User: Which part of the target does this nanobody cover?

Expert: It covers a largely helical, hydrophobic surface on an ArnR1-like winged helix-turn-helix domain-containing protein from Nitrososphaerota. Every structure and binding effect discussed here is computed, and however believable, none has been measured.

User: These are the sequences, each numbered sequentially rather than by an antibody scheme.

Target: MPLNAAGWSNRGWLEIIEFILLMCENGARKTHVMYRCNLNSKQINQYLEFLLDSGMLEMIQERPSSKRYIYKTTDLGKKFIAHYKQLASLFTKAPPPSLT

Starting nanobody: QVKLQESGGGLVQPGGSLRLSCASSVPLSSLAIMGWYRQAPGKQRELVAGINDESRAGYADSVKGRFTISRDDAKNTVFLQMNSLTTEDTAVYYCNAFGLSPSLPGAYWGQGTQVTVSS

Here is the predicted structure of the unmutated complex.
Amino acid sequence: MPLNAAGWSNRGWLEIIEFILLMCENGARKTHVMYRCNLNSKQINQYLEFLLDSGMLEMIQERPSSKRYIYKTTDLGKKFIAHYKQLASLFTKAPPPSLT
Amino acid sequence: QVKLQESGGGLVQPGGSLRLSCASSVPLSSLAIMGWYRQAPGKQRELVAGINDESRAGYADSVKGRFTISRDDAKNTVFLQMNSLTTEDTAVYYCNAFGLSPSLPGAYWGQGTQVTVSS
Repeated sequence: MPLNAAGWSNRGWLEIIEFILLMCENGARKTHVMYRCNLNSKQINQYLEFLLDSGMLEMIQERPSSKRYIYKTTDLGKKFIAHYKQLASLFTKAPPPSLT
Repeated sequence: QVKLQESGGGLVQPGGSLRLSCASSVPLSSLAIMGWYRQAPGKQRELVAGINDESRAGYADSVKGRFTISRDDAKNTVFLQMNSLTTEDTAVYYCNAFGLSPSLPGAYWGQGTQVTVSS
């Protein structure tokens, strides 16, 4: 993985990936994603590169013949959002206090 | 492709314990969230427990306090310790993982291991 997931307690890399994929479901500019996810330029480039390489995001022209590209979540990315939400429900519930 | 192989199932009396293992053919760092599902006869497969790469674990309400999921990255293995078993825990248990690398995208499943809780 190109990113450290040490932020699960603060904000996990899977949480960030889900947010990016959600932001990009209808297409989004890089600066919009960066702002909404509260990421610096280096961090957003690492996440976007990873998501493009994995096939969960694609770059498309914002309009025909536009020189501007936006990021859009692929069908694989949508499948990953669905699977992540299932498992994430286990993590958003407080586990029972157990010393055993 | 990722191969997940479960082991450790078997026959156990009510109140007993079992420890399931799921060995991965790739380093666990290549997989996002790993988990255990189970499917009882005539029922749909249900999520039992999940664990992330920082060893944070989550559990279905039906197993909280009785089951513990853990991981050993050096052995490429995830475990499910099951204590205080009841007949309602009888099922085939499946290991599951999500791959996030370009070569390993999507969900992967093991073949399952049978757990039977019976007197």

The first round is F98H, in the binder's CDR3. What happens?

Expert: F98 rests against the target's F80 and H83. With histidine, the design is predicted to bind worse, and no reliable pose emerges. A smaller, more polar ring probably suits the greasy surface of F80 less well. The starting design stays.

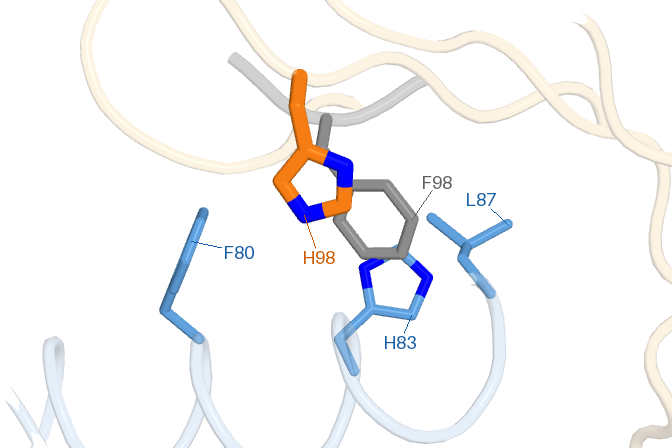
F98H near target F80, H83 and L87, with the old side chain gray, the new one orange and target residues blue. Each close-up shows one of several predicted models, with close polar atoms joined by dashes; only those that persist from model to model count as bonds in the text.

User: What about R56Y together with P102V?

Expert: R56, in CDR2, grazes the target's F91, while P102, in CDR3, lies against its D53 and S54. The prediction is essentially level, so neither change is kept. Y56 reaches target W8, but V102 makes only faint contact and the binder's own D53 loses a hydrogen bond to target W13. Gains and losses may cancel.

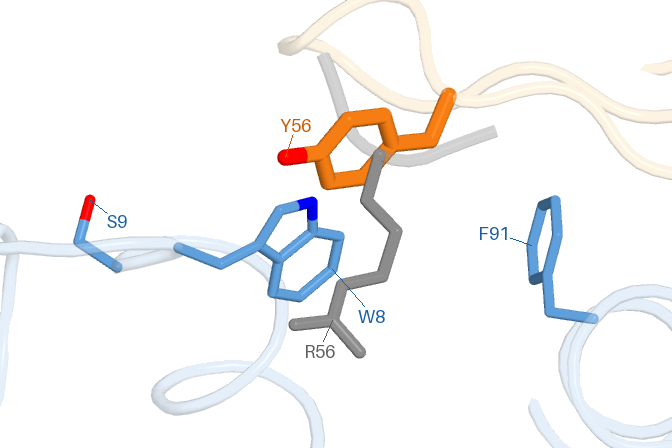
R56Y beside target W8, S9 and F91.

User: And G58F?

Expert: This CDR2 glycine lightly touches the target's L90 and F91. The variant comes out behind in the prediction, with no dependable pose. Glycine has no side chain, which may be what lets the target's helix come so close.

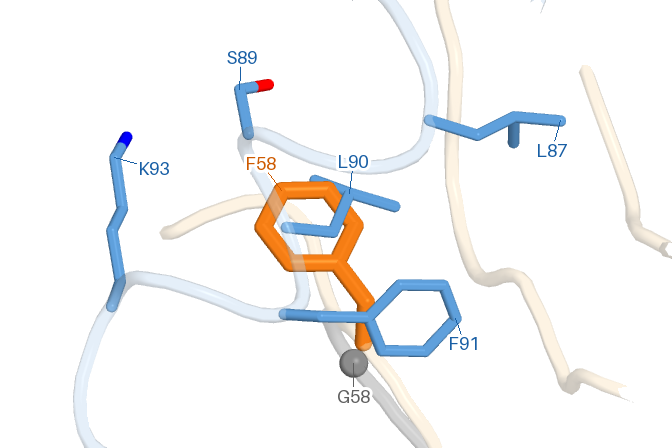
G58F laid onto the earlier design's pose, near target L87, L90 and F91.

User: What does I51L do?

Expert: I51, also in CDR2, has no consistent contact with the target. Leucine is predicted to bind far better, making this the best design so far. L51 itself only brushes target L87, but its surroundings rearrange. Binder I33, N52 and D53 gain contact with target H83, F91 and G12, respectively. Meanwhile I33 leaves target L14, binder L47 leaves target L87, and D53 loses its hydrogen bond to target W13. The benefit looks indirect: moving the side chain's branch away from the backbone may let CDR2 settle differently.

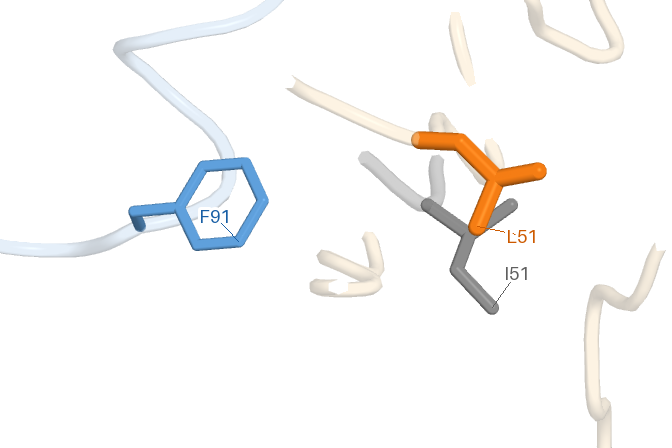
I51L with target F91.

User: With L51 in place, how do P105A and A107D fare together?

Expert: Both are in CDR3, where P105 sits on the target's L76 and A107 on its H83. The pair comes out ahead in the prediction and joins the best design so far. A105 lies against target S54, and D107 adds a hydrogen bond to H83 while still packing there. Binder Y37 also bonds to H83, and binder L100 gains packing on target M56 and F80, though binder D53 loses its hold on target G12 and L14. Aspartate is a natural partner for histidine, and alanine may free the loop, but their contributions cannot be separated.

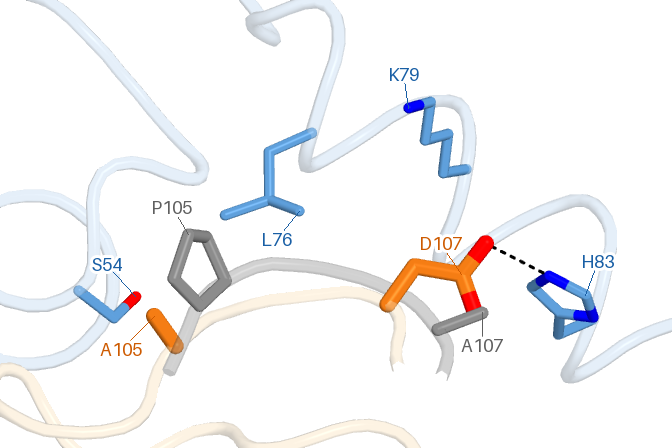
P105A and A107D among target S54, L76, K79 and H83.

User: What about S103R?

Expert: S103 is a CDR3 residue with no lasting target contact. The change is predicted to bind worse and is dropped. Arginine finds no steady partner either, so the contacts don't explain the result.

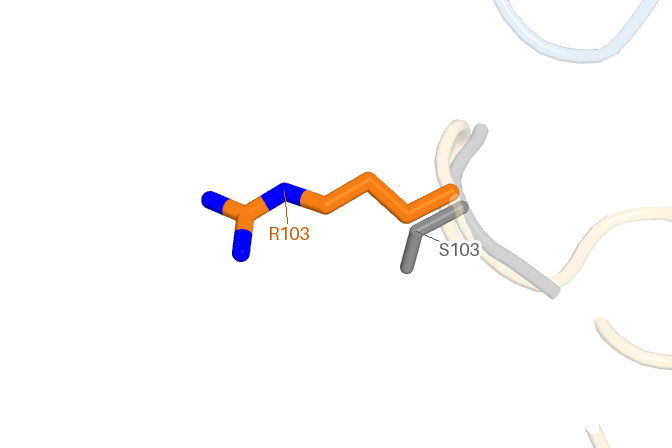
S103R, with no target residue close enough to draw.

User: Suppose the binder takes A105P and D107E.

Expert: A105 touches target S54, and D107 packs against and hydrogen-bonds to target H83. The prediction puts this pair behind. E107 keeps both interactions, while P105 only skims S54 and L76. Binder N96 replaces Y37 in bonding to H83 and binder A32 meets target W13, but binder F98 loses target L76 and binder W109 loses H83. The longer acid, the stiffer proline or both may disturb the loop's fit.

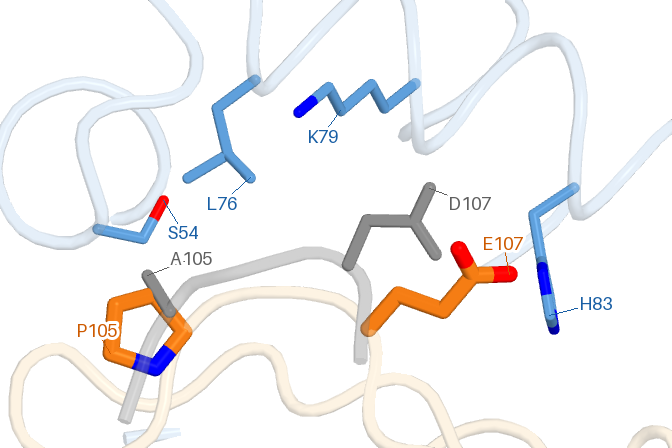
A105P and D107E with target S54, L76, K79 and H83.

User: How does L100N go?

Expert: L100, in CDR3, nestles among the target's W13, F50, M56 and F80. Asparagine is predicted to bind far worse, and the model finds no convincing pose. Although similar in size to leucine, it would probably bury a polar amide among side chains that offer little hydrogen bonding.

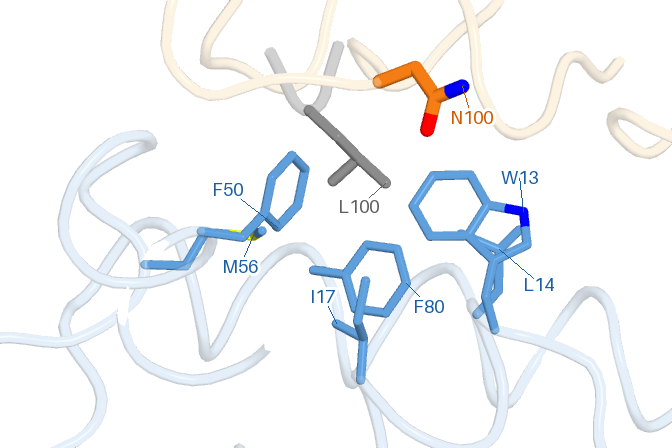
L100N laid onto the earlier design's pose, near target W13, F50, M56 and F80.

User: And F98L?

Expert: In the best design so far, F98 spans the target's L76, K79, F80 and H83. Leucine comes out far behind in the prediction. It retains F80 and H83 but misses L76 and K79. Hydrophobicity alone seems insufficient here; the broad, flat ring probably matters too.

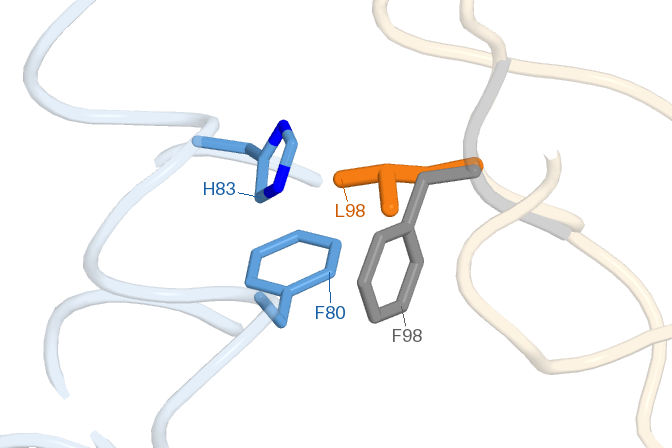
F98L by target F80 and H83, with the old binder laid onto the new pose.

User: What happens with G50E?

Expert: G50, in CDR2, makes glancing contact with the target's L87, L90 and F91. Predicted binding is far worse with glutamate, and no trustworthy pose appears. The likely trouble is forcing both bulk and charge into a tight, hydrophobic space.

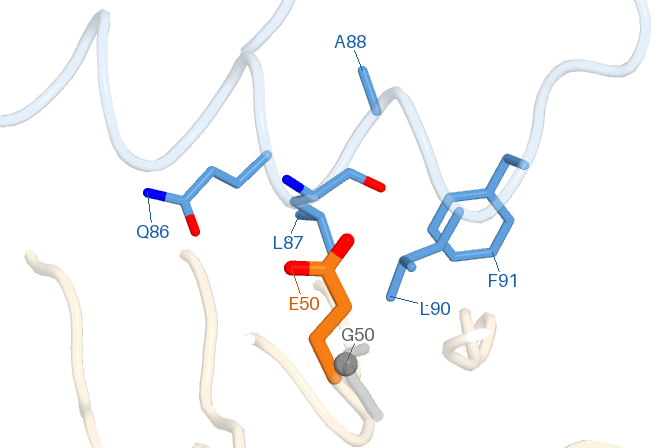
G50E laid onto the earlier design's pose, near target L87, L90 and F91.

User: How about G58T?

Expert: G58 still just brushes target L90 and F91. Threonine falls far behind in the prediction and gives no reliable pose. Even a modest side chain may be too much here, or the backbone may need a shape that glycine adopts more easily.

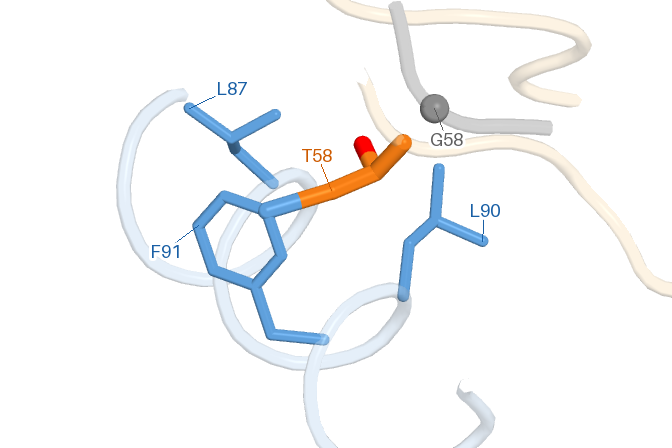
G58T near target L87, L90 and F91.

User: What does N52T do?

Expert: N52, in CDR2, leans on the target's F91. Threonine is predicted to bind better, so it enters the best design so far. T52 keeps F91 and also reaches target L14. Binder D53 gives up L14 but packs against and hydrogen-bonds to target W13, and binder L47 returns to target L87. Threonine's methyl group plausibly suits these nonpolar neighbours better than an amide does.

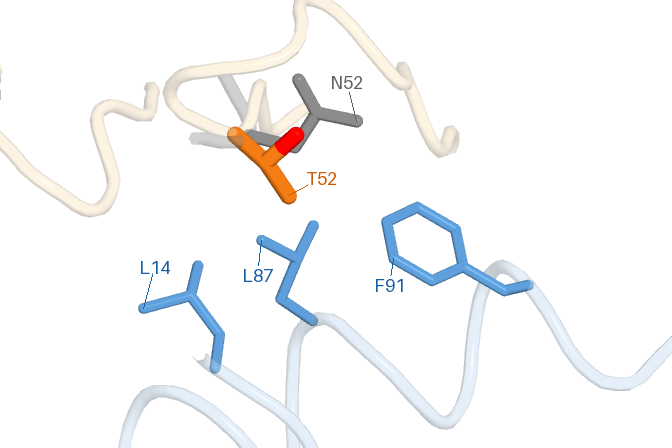
N52T with target L14, L87 and F91.

User: On that design, what about Y59L with F98S?

Expert: Y59, in CDR2, grazes target L90, while F98 now covers target M56, L76, K79, F80 and H83. Together the changes come out behind in the prediction. L59 grazes L90 as before. S98 touches F80 and hydrogen-bonds to H83 but reaches none of the rest, and binder W109 loses H83. Binder A32 picks up F80, and binder E54 meets target G12 and W13. Losing the ring is the likelier cause, given the earlier rounds at 98, though Y59L may contribute.

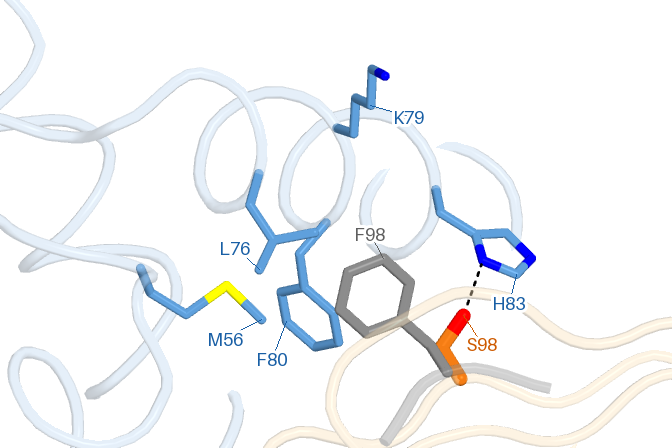
F98S among target M56, L76, K79, F80 and H83.

User: And G58I?

Expert: The binder's glycine again has only slight contact with target L90 and F91. Isoleucine is predicted to bind far worse. It does pack on target L87, L90 and F91, but binder I33 loses target H83 and Y84, and binder T52 loses target L14. The side chain seems to act as a wedge, making its own contacts at the expense of others.

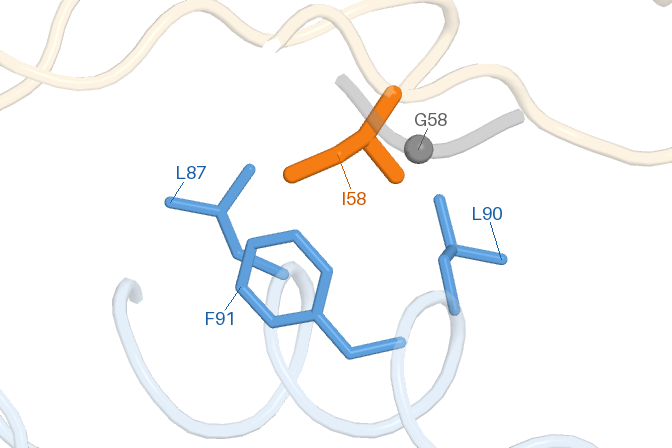
I58 from the G58I change, with target L87, L90 and F91.

User: What does S103R do now that T52 is present?

Expert: S103 still has no steady partner on the target. This time the prediction is about even, and serine stays. R103 also remains unengaged, so neither round suggests a use for the added charge.

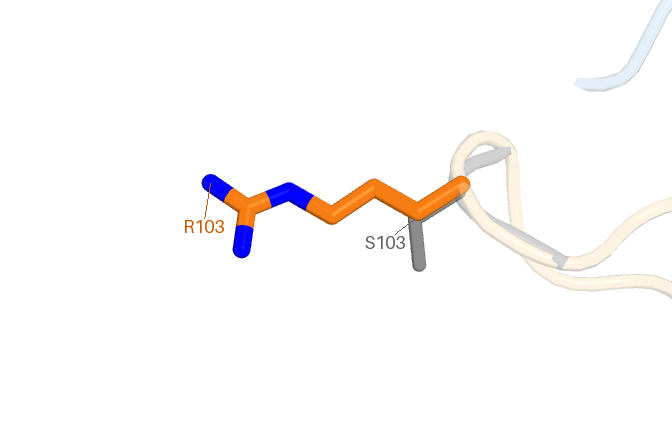
S103R, with no target residue within drawing distance.

User: How about A105P with D107F?

Expert: A105 rests on target S54, and D107 holds target H83 through packing and a hydrogen bond. This combination lands far behind in the prediction. P105 keeps S54, and F107 packs on target K79, F80 and H83 but cannot supply that bond. Binder Y37 and N96 gain contacts with H83, yet binder F98 loses K79 and H83, and binder L100 loses F80. The new ring may compete for their surface, though proline could share the blame.

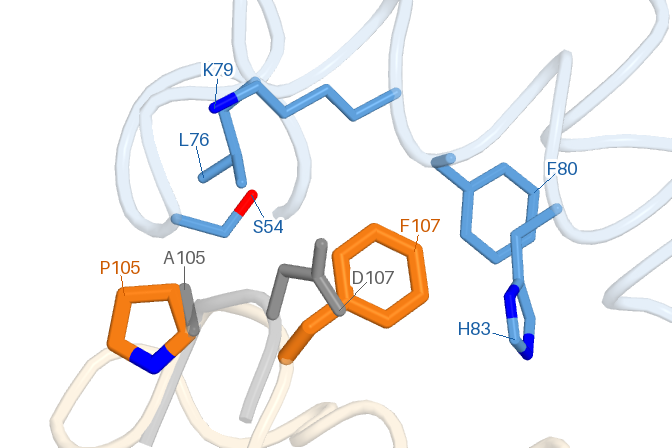
A105P and D107F near target S54, K79, F80 and H83.

User: And A105L with D107V?

Expert: These replace the same binder residues, which touch target S54 and H83. The design is predicted to bind far worse. L105 spreads over target F50, S54 and M56, while V107 touches H83 without a hydrogen bond. The pose shifts, pulling binder F98 off target L76 and K79, and binder D53 out of its packing on target W13. Extra bulk at 105, the lost bond at 107 or both could be responsible.

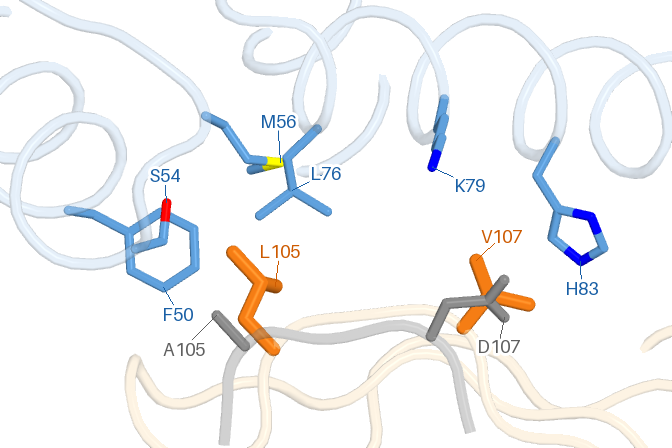
A105L and D107V near target F50, S54, M56 and H83.

User: What about G50D with R56Y?

Expert: G50 lightly touches target L87, and R56 now lies against target F91. The pair comes out far behind in the prediction, without a dependable pose. Aspartate is the stronger suspect, since glutamate at 50 fared similarly and R56Y was part of a neutral round, but this round does not isolate it.

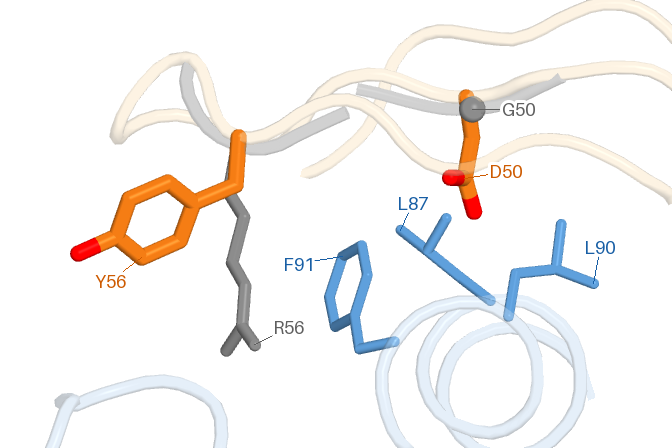
G50D and R56Y laid onto the earlier design's pose, near target L87, L90 and F91.

User: How do R56I and P102H fare?

Expert: R56 rests on the target's F91, and P102 on its D53 and S54. The variant is predicted to bind worse. I56 keeps F91, while H102 packs on target D53 and hydrogen-bonds to its side chain and backbone. However, binder I33 loses target H83, binder L47 loses target L87, and binder D61 loses its salt bridge to target K93. Exposed hydrogen bonds must compete with water and may not repay those losses.

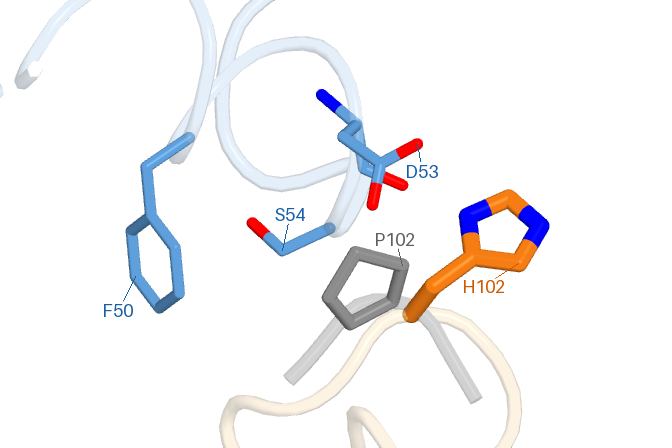
P102H beside target F50, D53 and S54.

User: Which design is best overall?

Expert: The one carrying I51L, N52T, P105A and A107D. It is predicted to bind far better than the start, with a confidently modelled interface.

Final nanobody: QVKLQESGGGLVQPGGSLRLSCASSVPLSSLAIMGWYRQAPGKQRELVAGLTDESRAGYADSVKGRFTISRDDAKNTVFLQMNSLTTEDTAVYYCNAFGLSPSLAGDYWGQGTQVTVSS

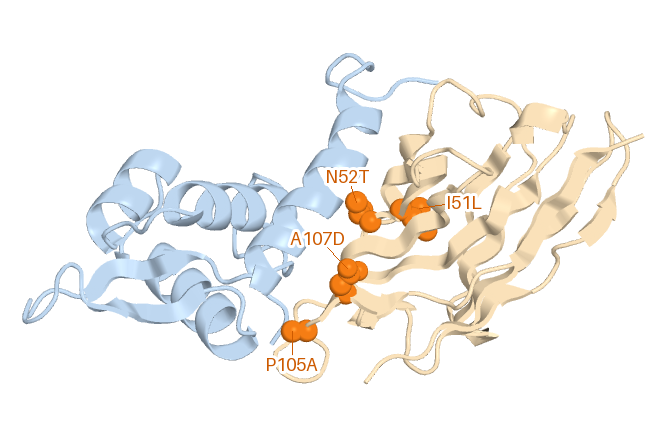
The final complex, with the target pale blue, the binder pale orange and the side chains that differ from the start as orange spheres.

User: So what does this target want from a binder?

Expert: The predictions favor a hydrophobic core in CDR3: leucine at 100 among target W13, F50, M56 and F80, and phenylalanine at 98 stretching from target M56 and L76 to H83. Alanine at 105 and aspartate at 107 are favored as a pair, with the aspartate bonding to H83 alongside binder Y37.

In CDR2, they favor leucine at 51, apparently for shaping the loop, threonine at 52 against target L14 and F91, and glycines at 50 and 58, where the target's helix comes close. Binder I33 and L47 pack along that helix, binder D53 bonds to target W13, and binder D61 pairs with target K93, though no round changes these residues.

The predictions argue against acids at 50, side chains at 58, a polar residue at 100, replacing the ring at 98, and larger residues at 105 and 107 together. Above all, they discourage new contacts that displace the packing already in place.